# Changing a minibinder against a PilZ domain-containing protein

The target was a PilZ domain-containing protein from Sphingomonadales.

Target sequence: MTSSTETTSRYQIVAQEDRCAPRASVAIPATLRPSGSSGFSVVVTDLSLAGFACQAVTGIKPGMLCWLTLPGLSGLQAEVVWNNGSMVGCAFARLLNQAVLDLVVSRYRMPQPPMG

Starting binder: QISLRENPEALARLIDGAEHLMAQGEIMEMKLSDDMRATLRRRGSRLDAVLRRGRETAIYRNFSVEELRRLPQ

Structure prediction before any mutation:
């Protein structure tokens, strides 16, 4: 059985050096829908296989479930992980498909992310 | 007693949140796991954090993201 062993291995990799993993700087017009609410138009500014960041919407807090709809895709389930007052970061319920990430990043990559 | 050693995903979330806070913002609220939350506060190039799990609280003061990355393997 392997549940505990994998955890150890992953932390060795992380501790070895920065996995300050590639987060694509993007500007993707999207809809963020917190559970139990209407959707809000947002711009996703960071996207990776594991999650995304966008501007904070009213009432969104860590621990809430939400759905992100990217252009041309069906909704992606996520959970709010952090809120710094102006931005939120969310983790996808399961990792994105690499091909989906590549497609979206190729269409929306920003050389100059929006500033406040 | 709050320990990140047994919660690799919580530590990864904390590092990621700290990196984002260093780029923008003064205070960040986080969910690190089903039962663990954190509040981070940026102090220039360094951070303070309060970690909570149920009734337990751990306070870390005046650390950097690099120091956080060096926490136990």
């Amino acid at each position: 059985m392997t549940s505990s062993t994998e955890t150890t291995s992953r932390y060795q990799i992380v501790a070895q050096e920065d996995r300050c993993a590639p987060r694509a700087s993007v500007a993707i017009p999207a809809t963020l829908r917190p559970s139990g609410s209407s959707g809000f138009s947002v711009v996703v500014t960071d996207l990776s296989l594991a999650g995304f960041a966008c501007q904070a919407v009213t009432g969104i807090k860590p621990g809430m479930l939400c759905w992100l709809t990217l252009p041309g895709l069906s909704g992606l389930q996520a959970e709010v992980v952090w809120n710094n007052g102006s931005m939120v970061g969310c983790a996808f319920a399961r990792l994105l498909n690499q091909a989906v990430l590549d497609l979206v990043v190729s269409r929306y990559r920003m050389p100059q992310p929006p500033m406040g | 007693q709050i320990s990140l050693r047994e919660n690799p995903e919580a530590l990864a979330r904390l590092i990621d949140g700290a990196e984002h806070l260093m780029a923008q913002g003064e205070i960040m609220e986080m969910k690190l796991s089903d039962d663990m939350r954190a509040t981070l506060r940026r102090r220039g190039s360094r951070l303070d954090a309060v970690l909570r799990r149920g009734r337990e609280t751990a306070i870390y003061r005046n650390f950097s993201v690099e120091e956080l990355r060096r926490l136990p393997q």

All structures and outcomes here are computed predictions, and none has been tested by experiment.

Variant 1. Predicted affinity after A12→S stood about level with that of the starting design. In the binder's first helix, alanine had only grazed target Y11, and in a shifted pose serine only grazed target D18 and R19. Neither seemed to contribute much, and alanine stayed.

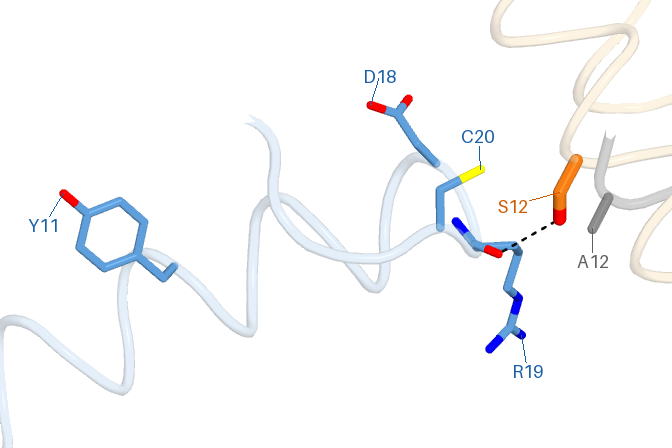
A12→S near target Y11, D18 and R19, with the old side chain in gray, the new one in orange and target residues in blue. Dashes in these pictures mark polar contacts in a single prediction; the description keeps to bonds found in a majority of the models.

Variant 2. M30→F was predicted to make binding weaker. Methionine, on the binder's first strand, had rested against target W82, whereas phenylalanine left no reliable pose to inspect. A rigid ring may have been too bulky beside the tryptophan, and the change was dropped.

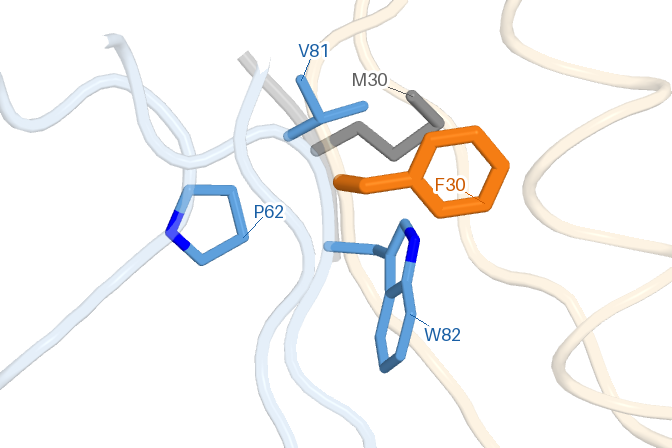
M30→F with target P62, V81 and W82.

Variant 3. With M28→E, modelled binding suffered. This first-strand methionine had lain against target W82 and N84, and the glutamate version could not be placed with confidence. Burying a charge against the tryptophan was probably costly, so M28 stayed.

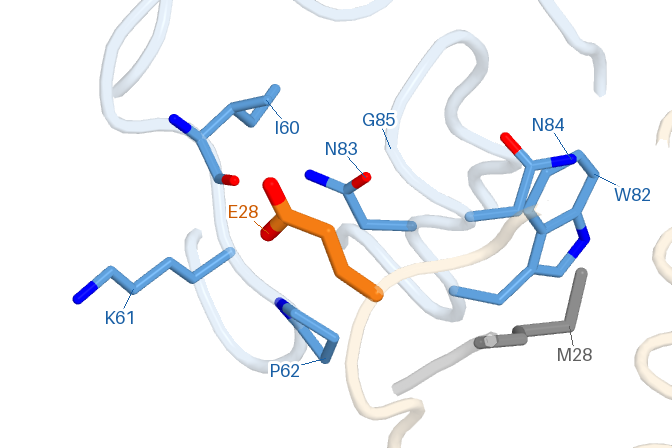
M28→E laid onto the earlier pose, near target W82, N83 and N84.

Variant 4. For R13→V, computed affinity was lower than for the best design so far. From the first helix, arginine had formed a salt bridge with target E79 and touched target V81. Short, uncharged valine cannot form such a bridge, which may explain why its pose was uncertain. It was not kept.

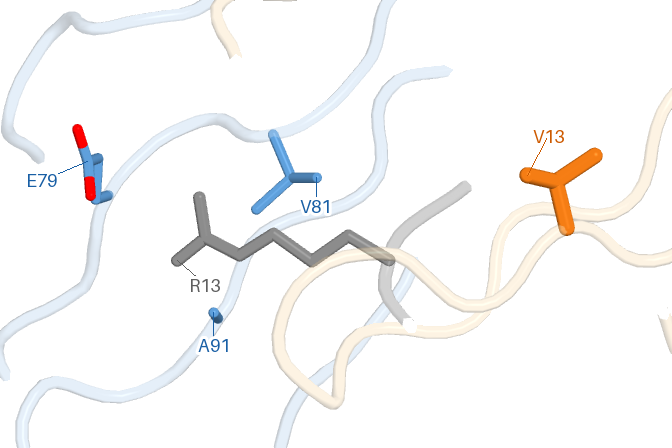
R13→V laid onto the earlier pose, with target E79, V81 and A91.

Variant 5. In the R37→H variant, the binder's predicted hold on the target was weaker. Arginine had reached from the second strand to hydrogen-bond with the backbone of target P62. Histidine, perhaps too short to do the same, gave no dependable pose and was set aside.

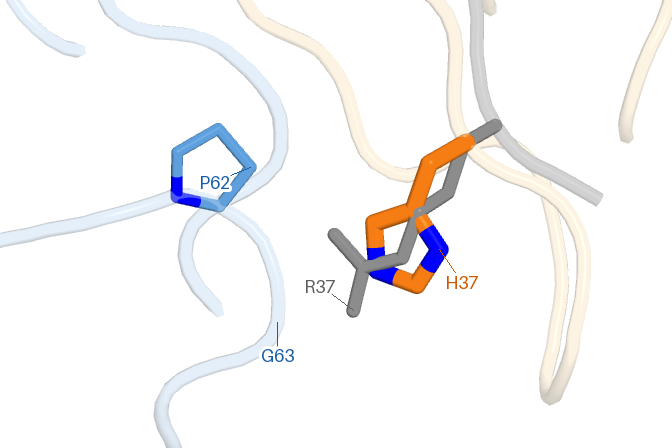
R37→H with target P62 and G63.

Variant 6. With M28→Q introduced, predicted affinity fell. Methionine's packing against target W82 and N84 again gave way to an uncertain pose. Glutamine is neutral, so charge alone could not explain both losses here. The position appeared to prefer a nonpolar side chain, and the starting design remained the best so far.

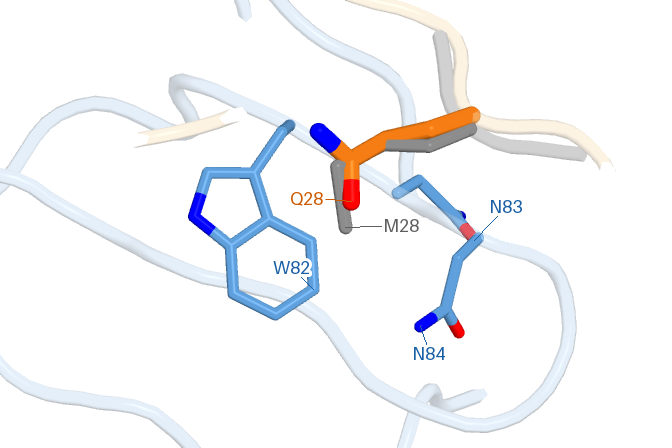
M28→Q with target W82, N83 and N84.

Variant 7. Computed affinity after L11→Y roughly matched that of the best design so far. The first-helix leucine had leaned on target Y11, while the binder's new tyrosine met target A15 in a shifted pose. One packing contact apparently replaced another, and leucine stayed.

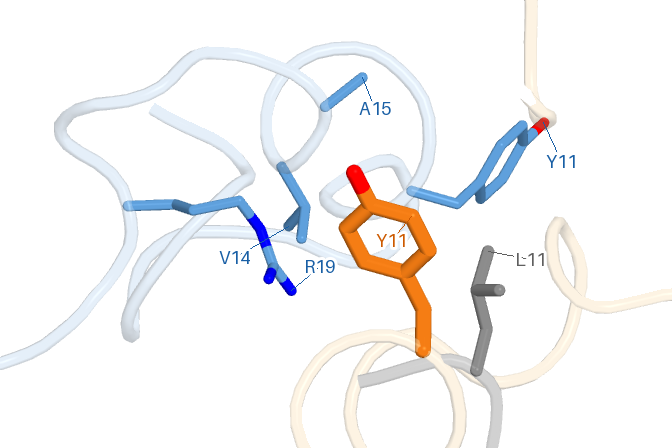
Binder L11→Y with target Y11, V14 and A15.

Variant 8. K31→E was expected to make binding weaker. This first-strand lysine had touched target P62, G63 and E79, formed a salt bridge with E79 and shared a backbone hydrogen bond with target V81. Glutamate gave no trustworthy pose, plausibly because it turned attraction to E79 into repulsion, and it was discarded.

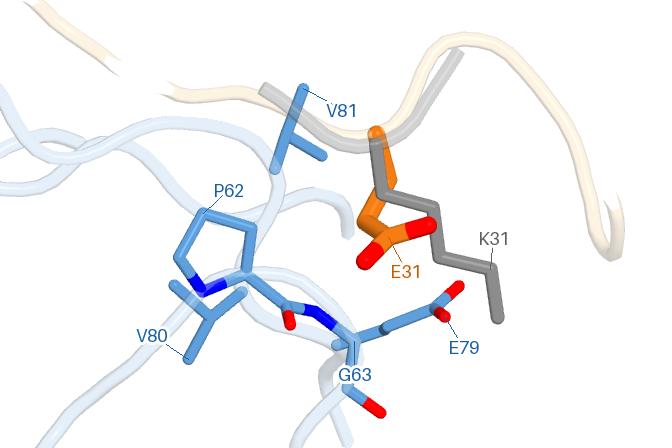
K31→E laid onto the earlier pose, with target P62, E79 and V81.

Variant 9. With E9→L, modelled binding improved. Glutamate in the first helix had scarcely reached target Y11, but leucine settled against it as the pose shifted. A nonpolar side chain probably suited the aromatic ring better than a charged one. The change was carried forward.

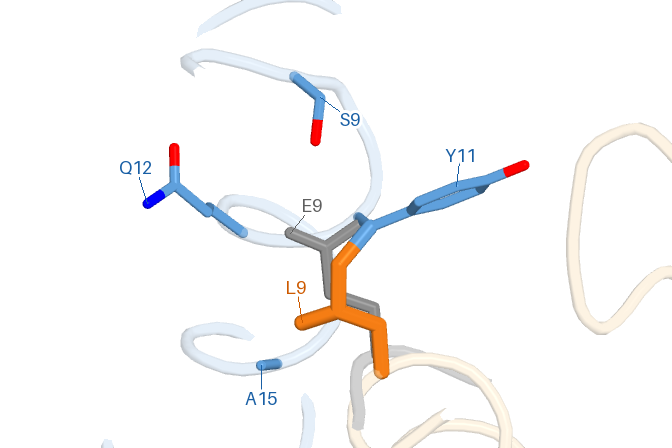
E9→L near target Y11, Q12 and A15, with the old binder laid onto the new pose.

Variant 10. For S33→F, predicted affinity was far lower than for the best design so far. The pose moved, but neither side chain at this first-strand position made a lasting contact with the target, so the contacts did not explain the loss. Serine stayed.

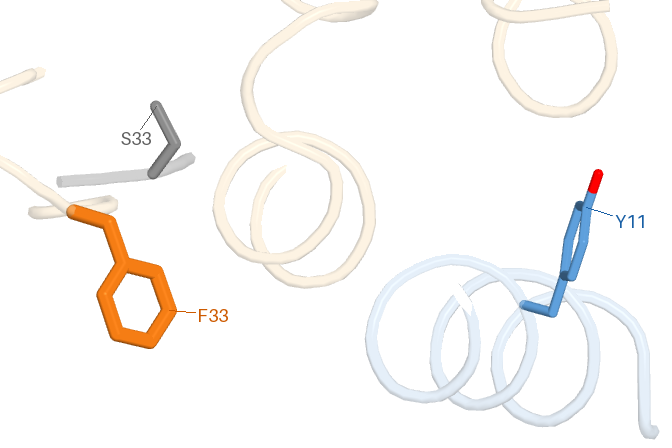
S33→F with target Y11.

Variant 11. In the M30→A variant, the binder's modelled hold was far stronger. Alanine still touched target W82, as methionine had. In the shifted pose, binder D16 gained a hydrogen bond to W82 and binder Q24 packed against target S86, while binder H20 lost contact with target R23. Together with the phenylalanine result, this suggested that a small side chain let the binder settle better around W82. The change joined E9→L.

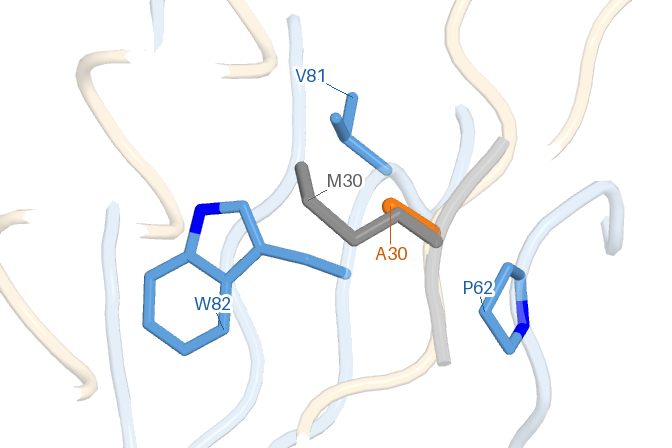
M30→A near target P62, V81 and W82, with the old binder laid onto the new pose.

Variant 12. With D16→F introduced, predicted affinity held about steady. The first-helix aspartate had made a salt bridge with target R23 and a hydrogen bond to target W82, whereas phenylalanine packed against target W82 and G89. Binder R13 regained a salt bridge with target E79 that had lapsed since the start, and binder Q24 lost its packing against target S86. Gains and losses may have cancelled, and aspartate stayed.

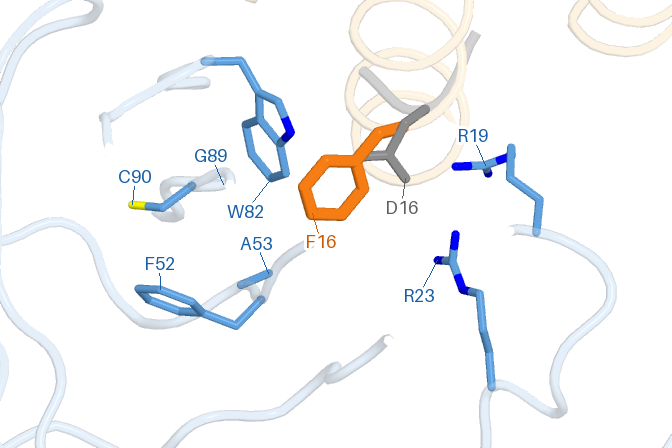
D16→F with target R23, W82 and G89.

Variant 13. Computed affinity after P72→A stood above that of the best design so far. Proline, in the binder's second helix, had touched target Y11, while alanine had no consistent target contact in the shifted pose. Losing a contact did not account for the gain. The change was kept alongside E9→L/M30→A.

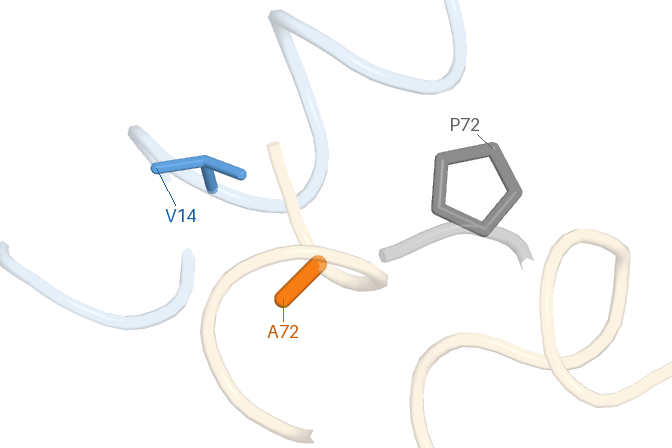
P72→A near target V14, with the old binder laid onto the new pose.

Variant 14. R13→F was predicted to make binding much weaker. Arginine had by then been touching only target V81. Phenylalanine reached target A50, V81, C90 and A91, but binder K31 stopped packing against target E79. Since valine had also lost ground, the position may have favored a flexible, positive side chain near E79, even without a steady salt bridge. Arginine stayed.

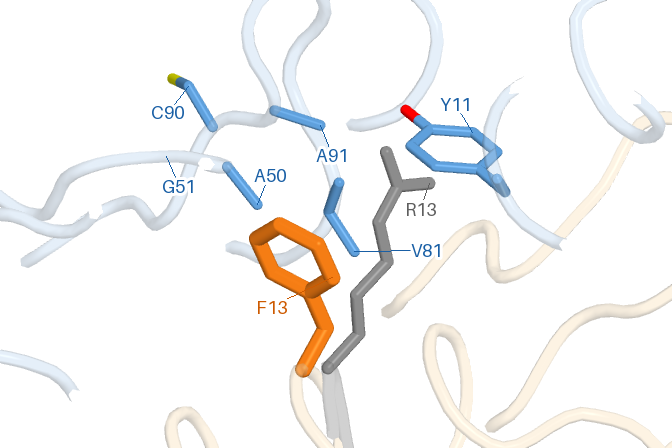
R13→F near target A50, V81, C90 and A91, with the old binder laid onto the new pose.

Variant 15. With Q24→D, modelled binding suffered badly. This loop glutamine had made a backbone hydrogen bond to target N84, and had both hydrogen-bonded to and rested against target S86. Aspartate, shorter and charged, kept no stable contact, possibly for lack of reach. A new backbone hydrogen bond from binder H20 to N84 apparently did not compensate, and the change was dropped.

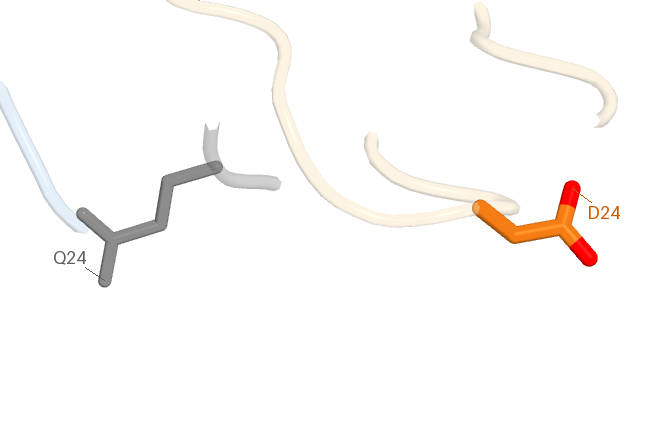
Q24→D with the old binder laid onto the new pose and no target residue close enough to draw.

Variant 16. For K31→V, computed affinity was far lower than for the best design so far. Valine kept the contact with target P62 and the backbone bond to target V81, but lost lysine's packing and salt bridge with target E79. That loss was the likely cause, even though binder R13 bridged to E79 in the shifted pose. Lysine stayed.

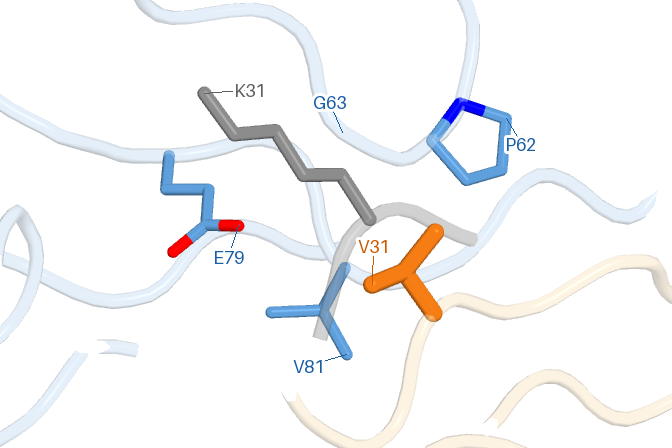
K31→V with target P62, E79 and V81.

Variant 17. In the K31→I variant, the binder's predicted hold was weaker. Isoleucine likewise preserved the links to target P62 and V81 and lost those to target E79, while binder D16 gained packing against target W82. The penalty was smaller than with valine, but all three replacements pointed to a need for lysine's reach and positive charge. The change was not kept.

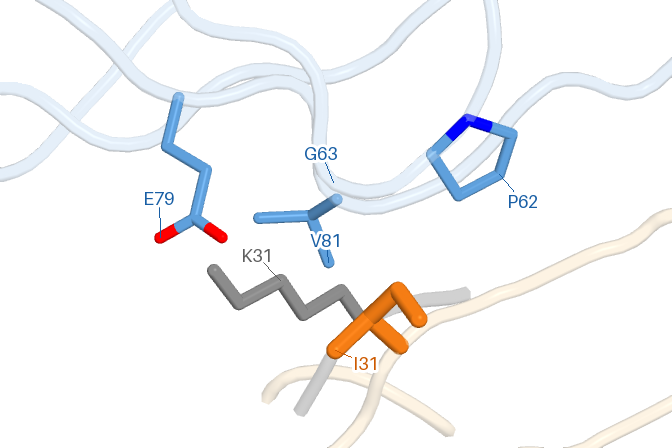
K31→I with target P62, E79 and V81.

The best design overall was variant 13, carrying E9→L/M30→A/P72→A. It was predicted to bind far better than the starting design, with a confidently modelled interface.

Final binder: QISLRENPLALARLIDGAEHLMAQGEIMEAKLSDDMRATLRRRGSRLDAVLRRGRETAIYRNFSVEELRRLAQ

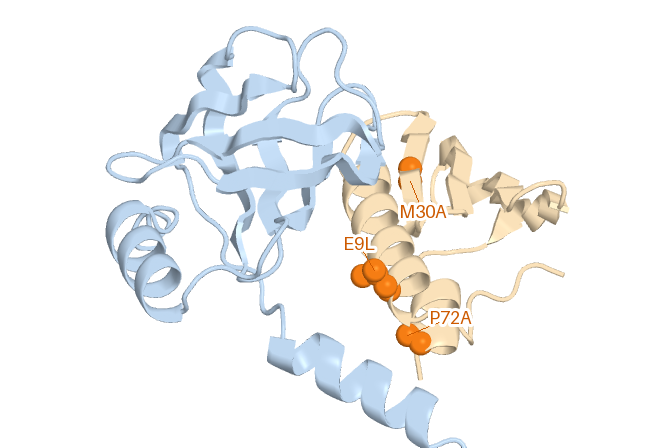
The whole final complex, with the target in pale blue, the binder in pale orange and side chains that differ from the start as orange spheres.

The predictions favored a binder strand paired with the target's strand, through backbone hydrogen bonds from binder E29 to target N83 and from binder K31 to target V81. Between them lay target W82, surrounded by binder H20, M28 and A30. Position 28 did best with nonpolar methionine, and position 30 with small alanine.

Around that core, the predictions favored lysine at binder position 31 for target E79, arginine at 13 against target V81, and glutamine at 24 for target N84 and S86. Binder D16 and E19 formed salt bridges with target R23, and D16 also hydrogen-bonded to W82, although phenylalanine served about as well at 16. Leucine at 9 and alanine at 72 each helped, though neither was among the final interface contacts.

The choices to avoid in the binder, on these predictions, were a bulky ring at 30 or 33, polar replacements at 28, hydrophobic ones at 13 or 31, an acid at 24 or 31, and histidine in place of R37.